Mutating a nanobody against a DUF1934 protein

The target is the DUF1934 domain-containing protein of Negativicoccus succinicivorans.

Target sequence: MKAVIITVNTLQRDENGQEESIELTTKGTYEKQGDVQILCYDESSLTGLTGTRTTLKLFPHSLVLMRDGKITQQQEFLPGTSQKSLYETPFGNVTLTMYTHELTHTLTNGEGEIELRYDVALEGVHANYNELIIRSREDGTN

Starting nanobody, numbered sequentially along the chain: QVQLQESGGGLVQAGGSLRLSCAASGSIFMFSIRGWYRQAPGKQREFVAISDAGMVKDAGSVKGRFTISRDNAKNTVYLQMNSLEPEDTAVYYCNVFLFFMIYWGQGTQVTVSA

A model of the two together, with the target as the first chain:
């Protein structure tokens, strides 16, 4: 398990072309288990998910995002497919469907990036288009 | 931070109509898909209706009786409820999905008497 600095950039675009973006930089961990690379970090108030831990499992051709804490979610991103998840909150559950356009990555030994482009639907109705860029570098500070 | 406020609930006779409002405010002002859900006493929160910029979907139990409209200048989504039945009695909630987060309002009570 290696200490890393993780930067998460997300861009969200609705059907009218309106865009919003957010950037989060945080400390996290990296580890590799076989062919699976794992990034883990805590969410913050910038995302509204304080008290939630996010785990990203990067497989050679897919990405699994898991959240546990304030919300519970497990979402697979597999290019060219739609994958459903249940977004569980204390106030109610919402069915999400993610259609993955593209997943590319250059992550090696905790350094590099993951790029993901996908569409989100809620309850079967298209909501927005998303781009997610995750960058990781070794935390050389002590 | 996104904040949601529902309003327009109240008491109405069966066959009547109500219009609910869901106003959004905060540091993010983009158009967002807004869903309507409801929770009757002793039941789980259930989906009612959802709209994006050009599509509306409703639950089978309310099919054809509810419509959604939007005032973009006020960042407000409306739920027009027609032909109300006693079974529509519930607390109605709106939500929005942004940046992997579902934001919920506080709810507004709708009571339909026989």
């Amino acid at each position: 398990m290696k200490a890393v600095i993780i930067t998460v950039n997300t861009l969200q675009r609705d059907e009218n072309g309106q865009e919003e973006s957010i950037e989060l930089t945080t400390k996290g961990t990296y580890e590799k288990q076989g062919d699976v690379q794992i990034l883990c970090y805590d969410e913050s108030s910038l995302t509204g998910l304080t008290g939630t831990r996010t785990t990203l499992k990067l497989f050679p051709h897919s990405l699994v995002l898991m959240r546990d804490g304030k919300i519970t979610q497990q979402q697979e991103f597999l290019p060219g497919t739609s994958q459903k998840s249940l977004y569980e909150t204390p106030f109610g559950n919402v069915t999400l469907t993610m259609y993955t356009h593209e997943l590319t990555h250059t992550l090696t030994n905790g350094e590099g990036e993951i790029e993901l482009r996908y569409d989100v639907a809620l309850e079967g109705v298209h909501a927005n288009y998303n781009e997610l860029i995750i960058r990781s570098r070794e935390d050389g500070t002590n | 931070q996104v904040q949601l406020q529902e309003s327009g609930g109240g008491l109405v006779q069966a066959g009547g109509s109500l219009r609910l409002s869901c106003a959004a405010s905060g540091s993010i002002f983009m158009f967002s898909i807004r869903g309507w859900y409801r929770q009757a006493p002793g039941k789980q929160r259930e989906f009612v209706a959802i709209s994006d910029a050009g599509m509306v979907k409703d639950a089978g139990s309310v099919k054809g009786r509810f419509t959604i409209s939007r005032d973009n200048a006020k960042n407000t989504v409306y739920l027009q409820m027609n032909s109300l039945e006693p079974e529509d009695t519930a607390v109605y909630y709106c939500n929005v999905f942004l940046f992997f987060m579902i934001y919920w309002g506080q709810g507004t009570q709708v009571t339909v008497s026989a």

All structures and binding effects here come from computation, not measurement.

What do Asp52→Lys and Phe100→Asn do to the starting binder? Asp52 in CDR2 lies against target Val125 and near the like-charged Glu15, while Phe100 in CDR3 contacts target Arg67, Tyr87 and Tyr118. Predicted affinity is higher, making this design the running best. Lys52 forms a salt bridge with target Glu15 and a hydrogen bond to the His126 backbone, and Asn100's backbone bonds to target Arg67. Turning repulsion into attraction probably helps, though neither mutation is tested alone.

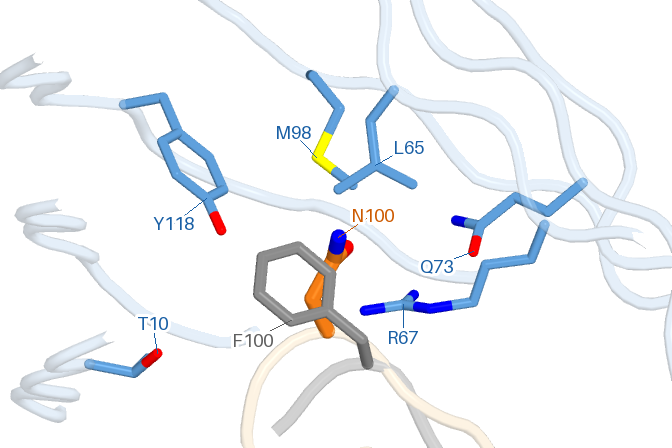
Phe100→Asn near target Arg67 and Tyr118, with the old side chain gray, the new one orange and target residues blue. These views use one predicted model apiece and draw its polar contacts as dashes; a bond that most other predictions lack is treated as absent in the text.

How do Asn100→Val and Met101→Leu compare? Besides Asn100's backbone bond, the running best has Met101 against target Thr47, Leu49 and Arg67. The pair is predicted to diminish binding and is dropped. Val100's backbone bonds to target Tyr87 instead, and Leu101 meets target Gly48 and Leu49. Losing both contacts with Arg67 may contribute.

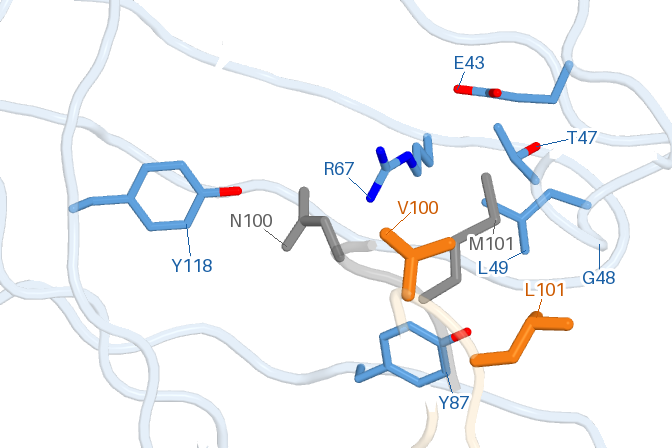
Asn100→Val and Met101→Leu near target Leu49, Arg67 and Tyr87.

What follows from Ser27→Ile and Ile33→Asn in CDR1? Ser27 grazes target Glu20, and Ile33 rests on target Leu122, Val125 and Ala127. The design comes out behind in the prediction and is set aside. Ile27 finds no lasting partner, and Asn33 keeps only Ala127. A polar amide probably suits this nonpolar patch poorly.

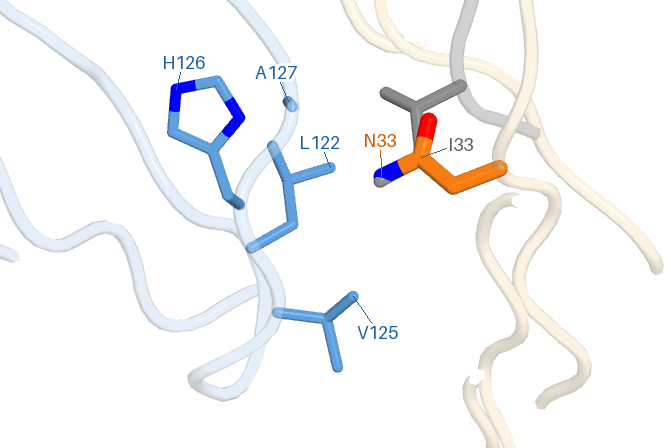
Ile33→Asn beside target Leu122, Val125 and Ala127.

What happens with Phe97→Glu and Ile102→Tyr in CDR3? Phe97 sits on target Leu96, Val120 and Leu122. Ile102 lies against target Tyr87 and Val94, its backbone bonded to Tyr87. Predicted affinity is far lower, and neither is kept. The complex cannot be modelled reliably, so new contacts are unknown, but a charge among hydrophobic residues and a bulky ring at 102 are both plausible causes.

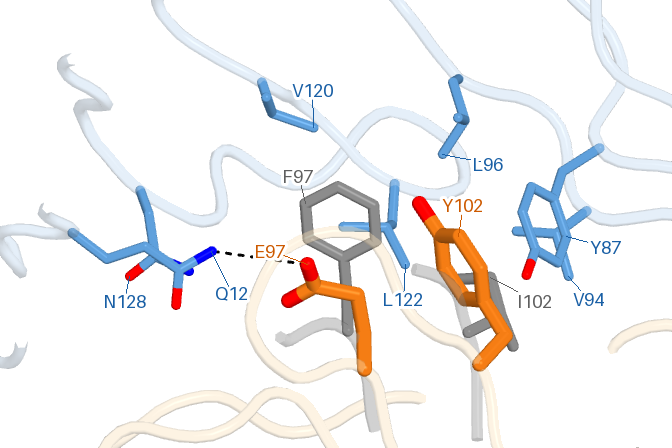
Phe97→Glu and Ile102→Tyr with target Tyr87, Val94, Leu96 and Val120.

And if Ile102→Tyr comes with Tyr103→Phe? Alongside Ile102's contacts, Tyr103 hydrogen-bonds to the backbone of target Thr47. This pair is expected to hurt greatly and is discarded. Again the binder's placement is uncertain. Tyr102, common to both designs, is suspect, although Phe103 also lacks a hydroxyl to offer Thr47.

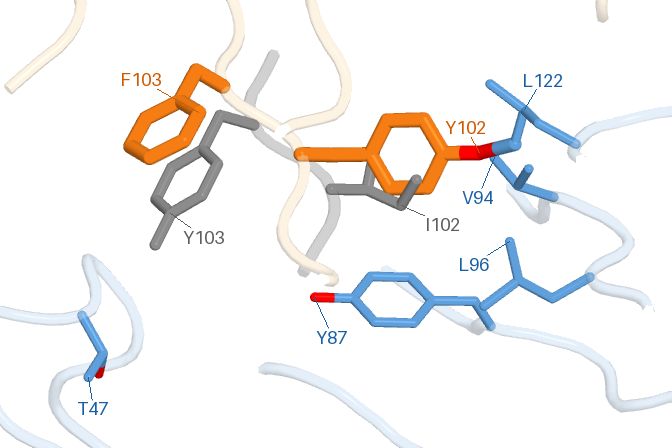
Ile102→Tyr and Tyr103→Phe with target Thr47, Tyr87 and Val94.

Where do Ile33→Val, Phe99→Lys, Met101→Leu and Ile102→Val lead? Phe99 spreads over target Thr10, Gln12, Glu20, Ser21 and Ile22. Ile33 covers the target's Leu122 patch, Met101 its Leu49 area and Ile102 its Tyr87 and Val94. Together they are predicted to boost binding, and all four enter the running best. Lys99 makes a salt bridge with target Glu20, a likely contributor. Val33 touches target Ala127, Leu101 meets Gly48 and Leu49, and Val102 preserves isoleucine's contacts. Binder Asn100 trades target Arg67 for Asn130, so the Arg67 contact appears dispensable.

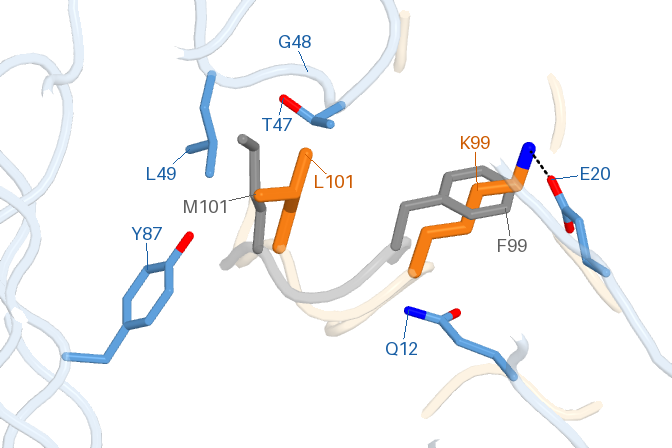
Phe99→Lys and Met101→Leu near target Glu20, Gly48 and Leu49, with the old binder overlaid on the new pose.

What about Arg34→Met, Met55→Arg and Lys57→Asn? Arg34 has no consistent target partner, Met55 brushes target Val125, and Lys57 touches Val125 while bonding to the target's Glu123 backbone. The design comes out ahead in the prediction and becomes the running best. Met34 also lacks a partner, Asn57 retains the backbone bond, and Arg55 just reaches target Glu15. Positive charge there may help, but the contacts explain little.

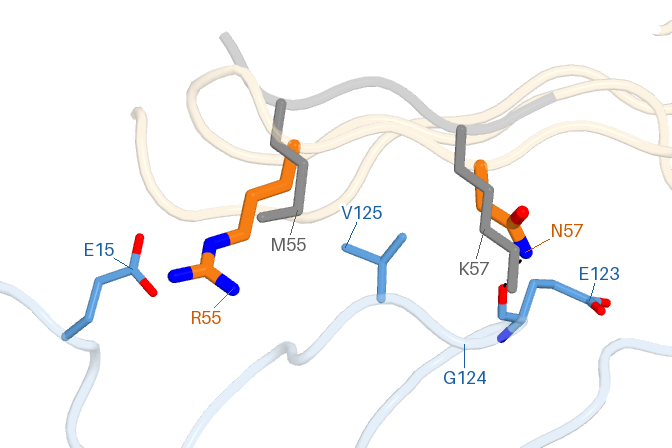
Met55→Arg and Lys57→Asn near target Glu15, Glu123 and Val125.

How does the binder respond to Phe31→Asn, Asn100→Trp and Leu101→Gly? Phe31 skims target Asp14, Asn100 bonds to target Asn130, and Leu101 contacts target Gly48 and Leu49. Predicted affinity is lower, so the running best stands. Asn31 makes only glancing contacts, Trp100 leans on target Ile22, and Gly101 holds nothing steadily. Binder Phe97 slips from target Leu96 and Val120, suggesting that CDR3 is displaced.

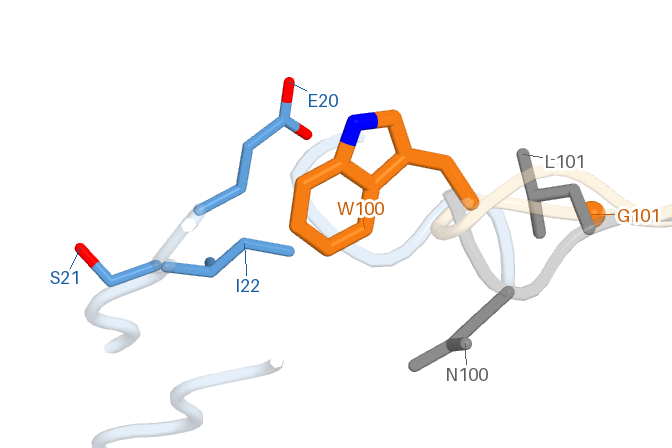
Asn100→Trp and Leu101→Gly with target Glu20, Ser21 and Ile22, the old binder overlaid on the new pose.

What is the effect of Phe31→Tyr, Ile50→His and Lys99→His? Phe31 is marginal, Ile50 in CDR2 rests on target Leu122, Glu123 and Val125, and Lys99 pairs with target Glu20. These are expected to hurt and are not kept. Tyr31 gains contacts around target Asp14, but His50 swaps packing on Leu122 for a bond to its backbone, and His99 offers Glu20 only a hydrogen bond. The added contacts probably cannot replace hydrophobic fit and charge pairing.

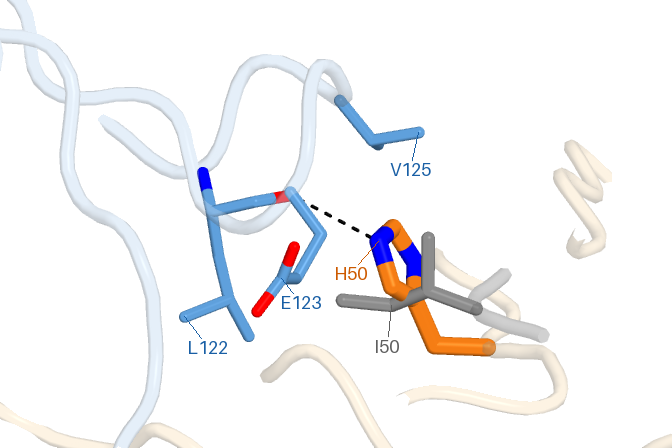
Ile50→His beside target Leu122, Glu123 and Val125.

How do Phe31→Val and Ile50→Arg fare? Phe31 still grazes target Asp14, and Ile50 spans target Leu122, Glu123 and Val125. The prediction puts this design behind, and it is dropped. Val31 has no steady partner, and Arg50 loses Glu123 despite their opposite charges. Binder Val33, Tyr37 and Arg45 each lose a contact too, so the long arginine may disturb the surrounding fit.

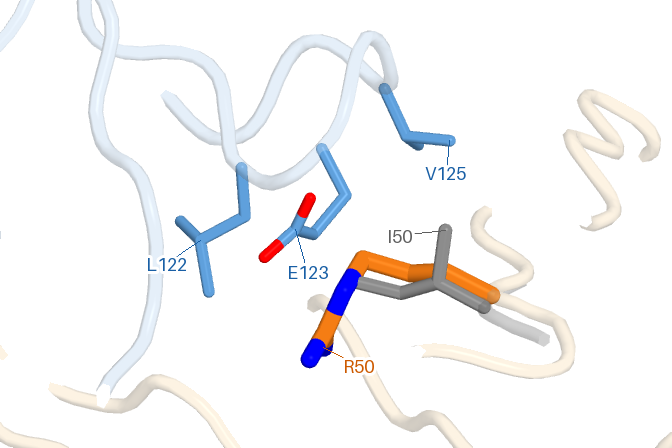
Ile50→Arg beside target Leu122, Glu123 and Val125.

What comes of Phe29→Met, Phe31→Thr, Ile50→Glu and Lys99→Thr? Phe29 touches target Glu20, Lys99's salt-bridge partner, while Phe31 and Ile50 sit as before, by target Asp14 and the Leu122 patch. The set is predicted to diminish binding sharply and is left out. Met29 keeps Glu20 and Thr31 meets Asp14, but Glu50 retains only Val125, and Thr99 forms no salt bridge. Those two losses likely add up.

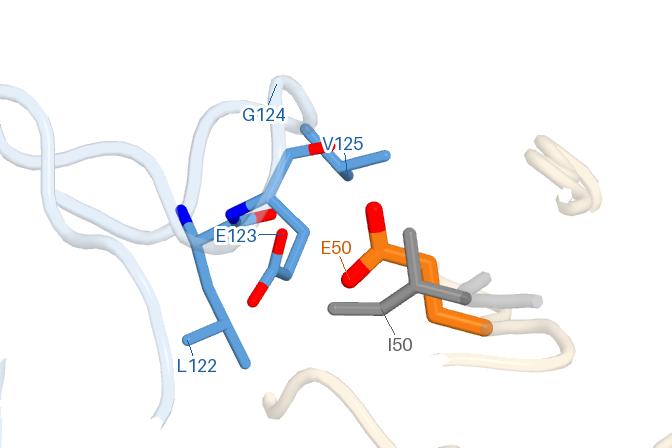
Ile50→Glu with target Leu122, Glu123 and Val125.

What changes with Phe31→Asn and Asn95→Glu? Both old residues are peripheral, Phe31 brushing target Asp14 and Asn95 in CDR3 brushing target Val94. Predicted affinity is higher, and both join the running best. Asn31 has no regular partner and Glu95 only grazes target Leu122, so their own contacts do not explain the gain. In this model, binder Arg55 forms a salt bridge with target Glu15, and binder Asn100 bonds to target Gln12, Asn128 and Asn130.

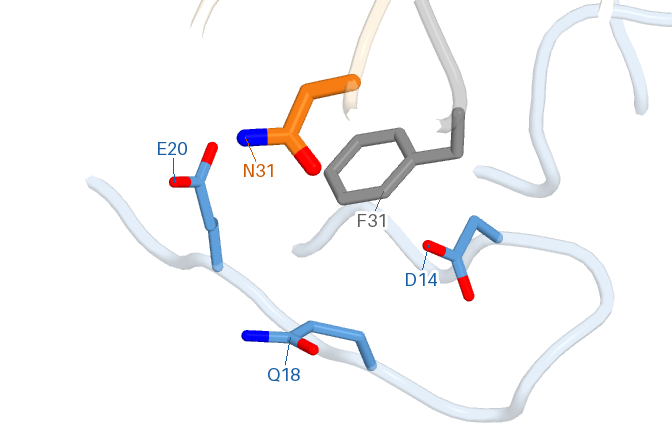
Phe31→Asn near target Asp14, Gln18 and Glu20.

How do Ile50→Thr, Arg55→Gly, Glu95→Asp and Leu101→Tyr perform? On the target, Ile50 covers Leu122, Glu123 and Val125, Arg55 pairs with Glu15, Glu95 skims Leu122, and Leu101 meets Gly48 and Leu49. The design falls far behind in the prediction and is discarded. Asp95 changes little, but Thr50 loses Glu123, Gly55 the salt bridge and Tyr101 Gly48, while binder Asn100 releases target Asn128. The cost is probably shared.

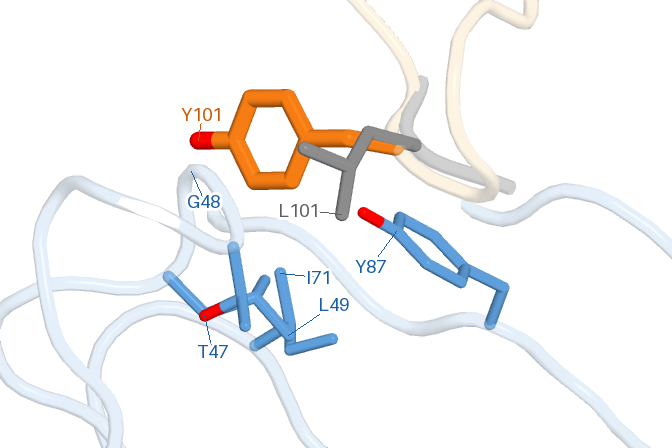
Leu101→Tyr near target Gly48, Leu49 and Tyr87.

What results from Lys52→Arg, Asn57→Phe and Lys99→Arg? Lys52 engages target Glu15 and the Ala127 backbone, Asn57 bonds to the target's Glu123 backbone, and Lys99 pairs with target Glu20. Predicted affinity is much lower, and none is kept. Both arginines preserve the salt bridges, but Phe57 gives up the backbone bond for contact with target Val125, and binder Val33 and Ile50 each lose a contact. The missing bond may matter, though the bulkier arginines could also contribute.

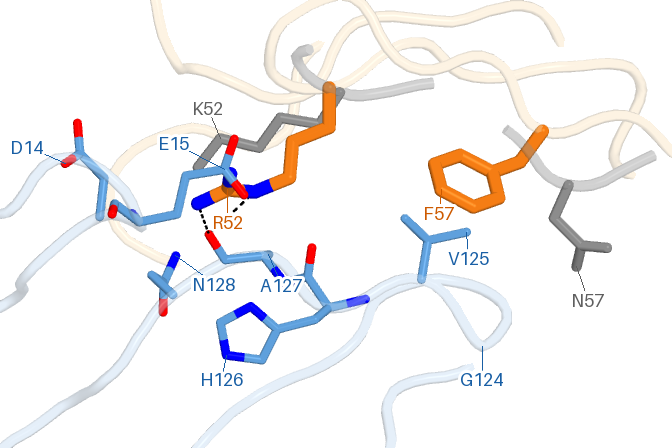
Lys52→Arg and Asn57→Phe near target Glu15, Val125, His126 and Ala127.

What do Arg55→Gly, Lys99→Asp and Asn100→Lys bring? Arg55 and Lys99 pair with target Glu15 and Glu20, and Asn100 bonds to target Gln12, Asn128 and Asn130. They are expected to hurt badly, leaving the running best unchanged. Both salt bridges and Asn100's bonds vanish, and Lys100 lands near the like-charged target Arg67. Mismatched charges are a likely cause.

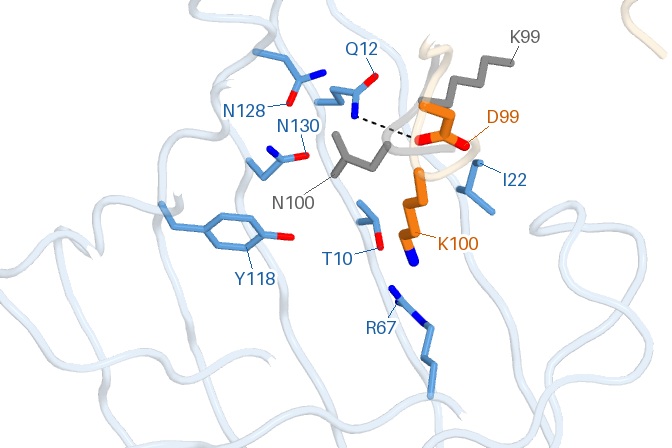
Lys99→Asp and Asn100→Lys near target Gln12, Arg67, Asn128 and Asn130.

The best design overall carries Phe31→Asn, Ile33→Val, Arg34→Met, Asp52→Lys, Met55→Arg, Lys57→Asn, Asn95→Glu, Phe99→Lys, Phe100→Asn, Met101→Leu and Ile102→Val. Its interface is modelled with confidence, and its predicted affinity is far higher than the start's.

Its sequence: QVQLQESGGGLVQAGGSLRLSCAASGSIFMNSVMGWYRQAPGKQREFVAISKAGRVNDAGSVKGRFTISRDNAKNTVYLQMNSLEPEDTAVYYCEVFLKNLVYWGQGTQVTVSA

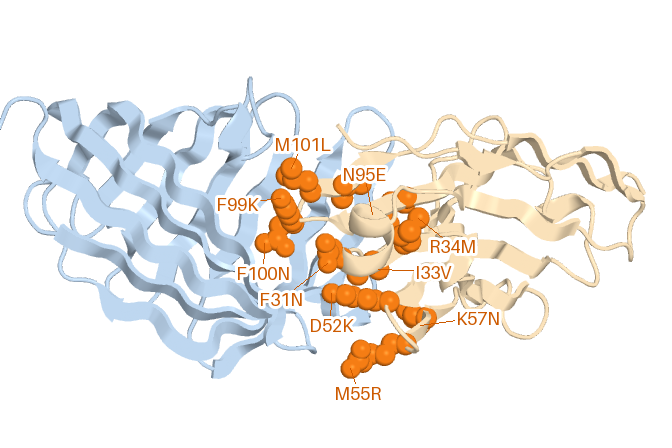
The whole final complex, with the target pale blue, the binder pale orange and the changed side chains as orange spheres.

What does this target want from a binder? Mutations always came in groups, so single-position preferences are inferences. The predictions favor a hydrophobic center: binder Val33, Ile50 and Phe97 over the target's Leu96, Val120, Leu122, Val125 and Ala127, with Leu101 by target Leu49 and a compact Val102 on target Tyr87 and Val94. The unmutated framework residues Tyr37, Arg45, Phe47 and Trp104 add contacts with target Phe91, Val94 and Glu123.

Around that center, the predictions favor positive charges, with binder Lys52 and Arg55 facing target Glu15 and Lys99 facing target Glu20. They also favor hydrogen bonding from binder Asn57 to the target's Glu123 backbone, and from Asn100 to target Gln12, Asn128 and Asn130. They argue against polar or charged residues at binder positions 33, 50 and 97, aromatic rings at 57 and 102, replacing Asn100, and giving up the salt bridges.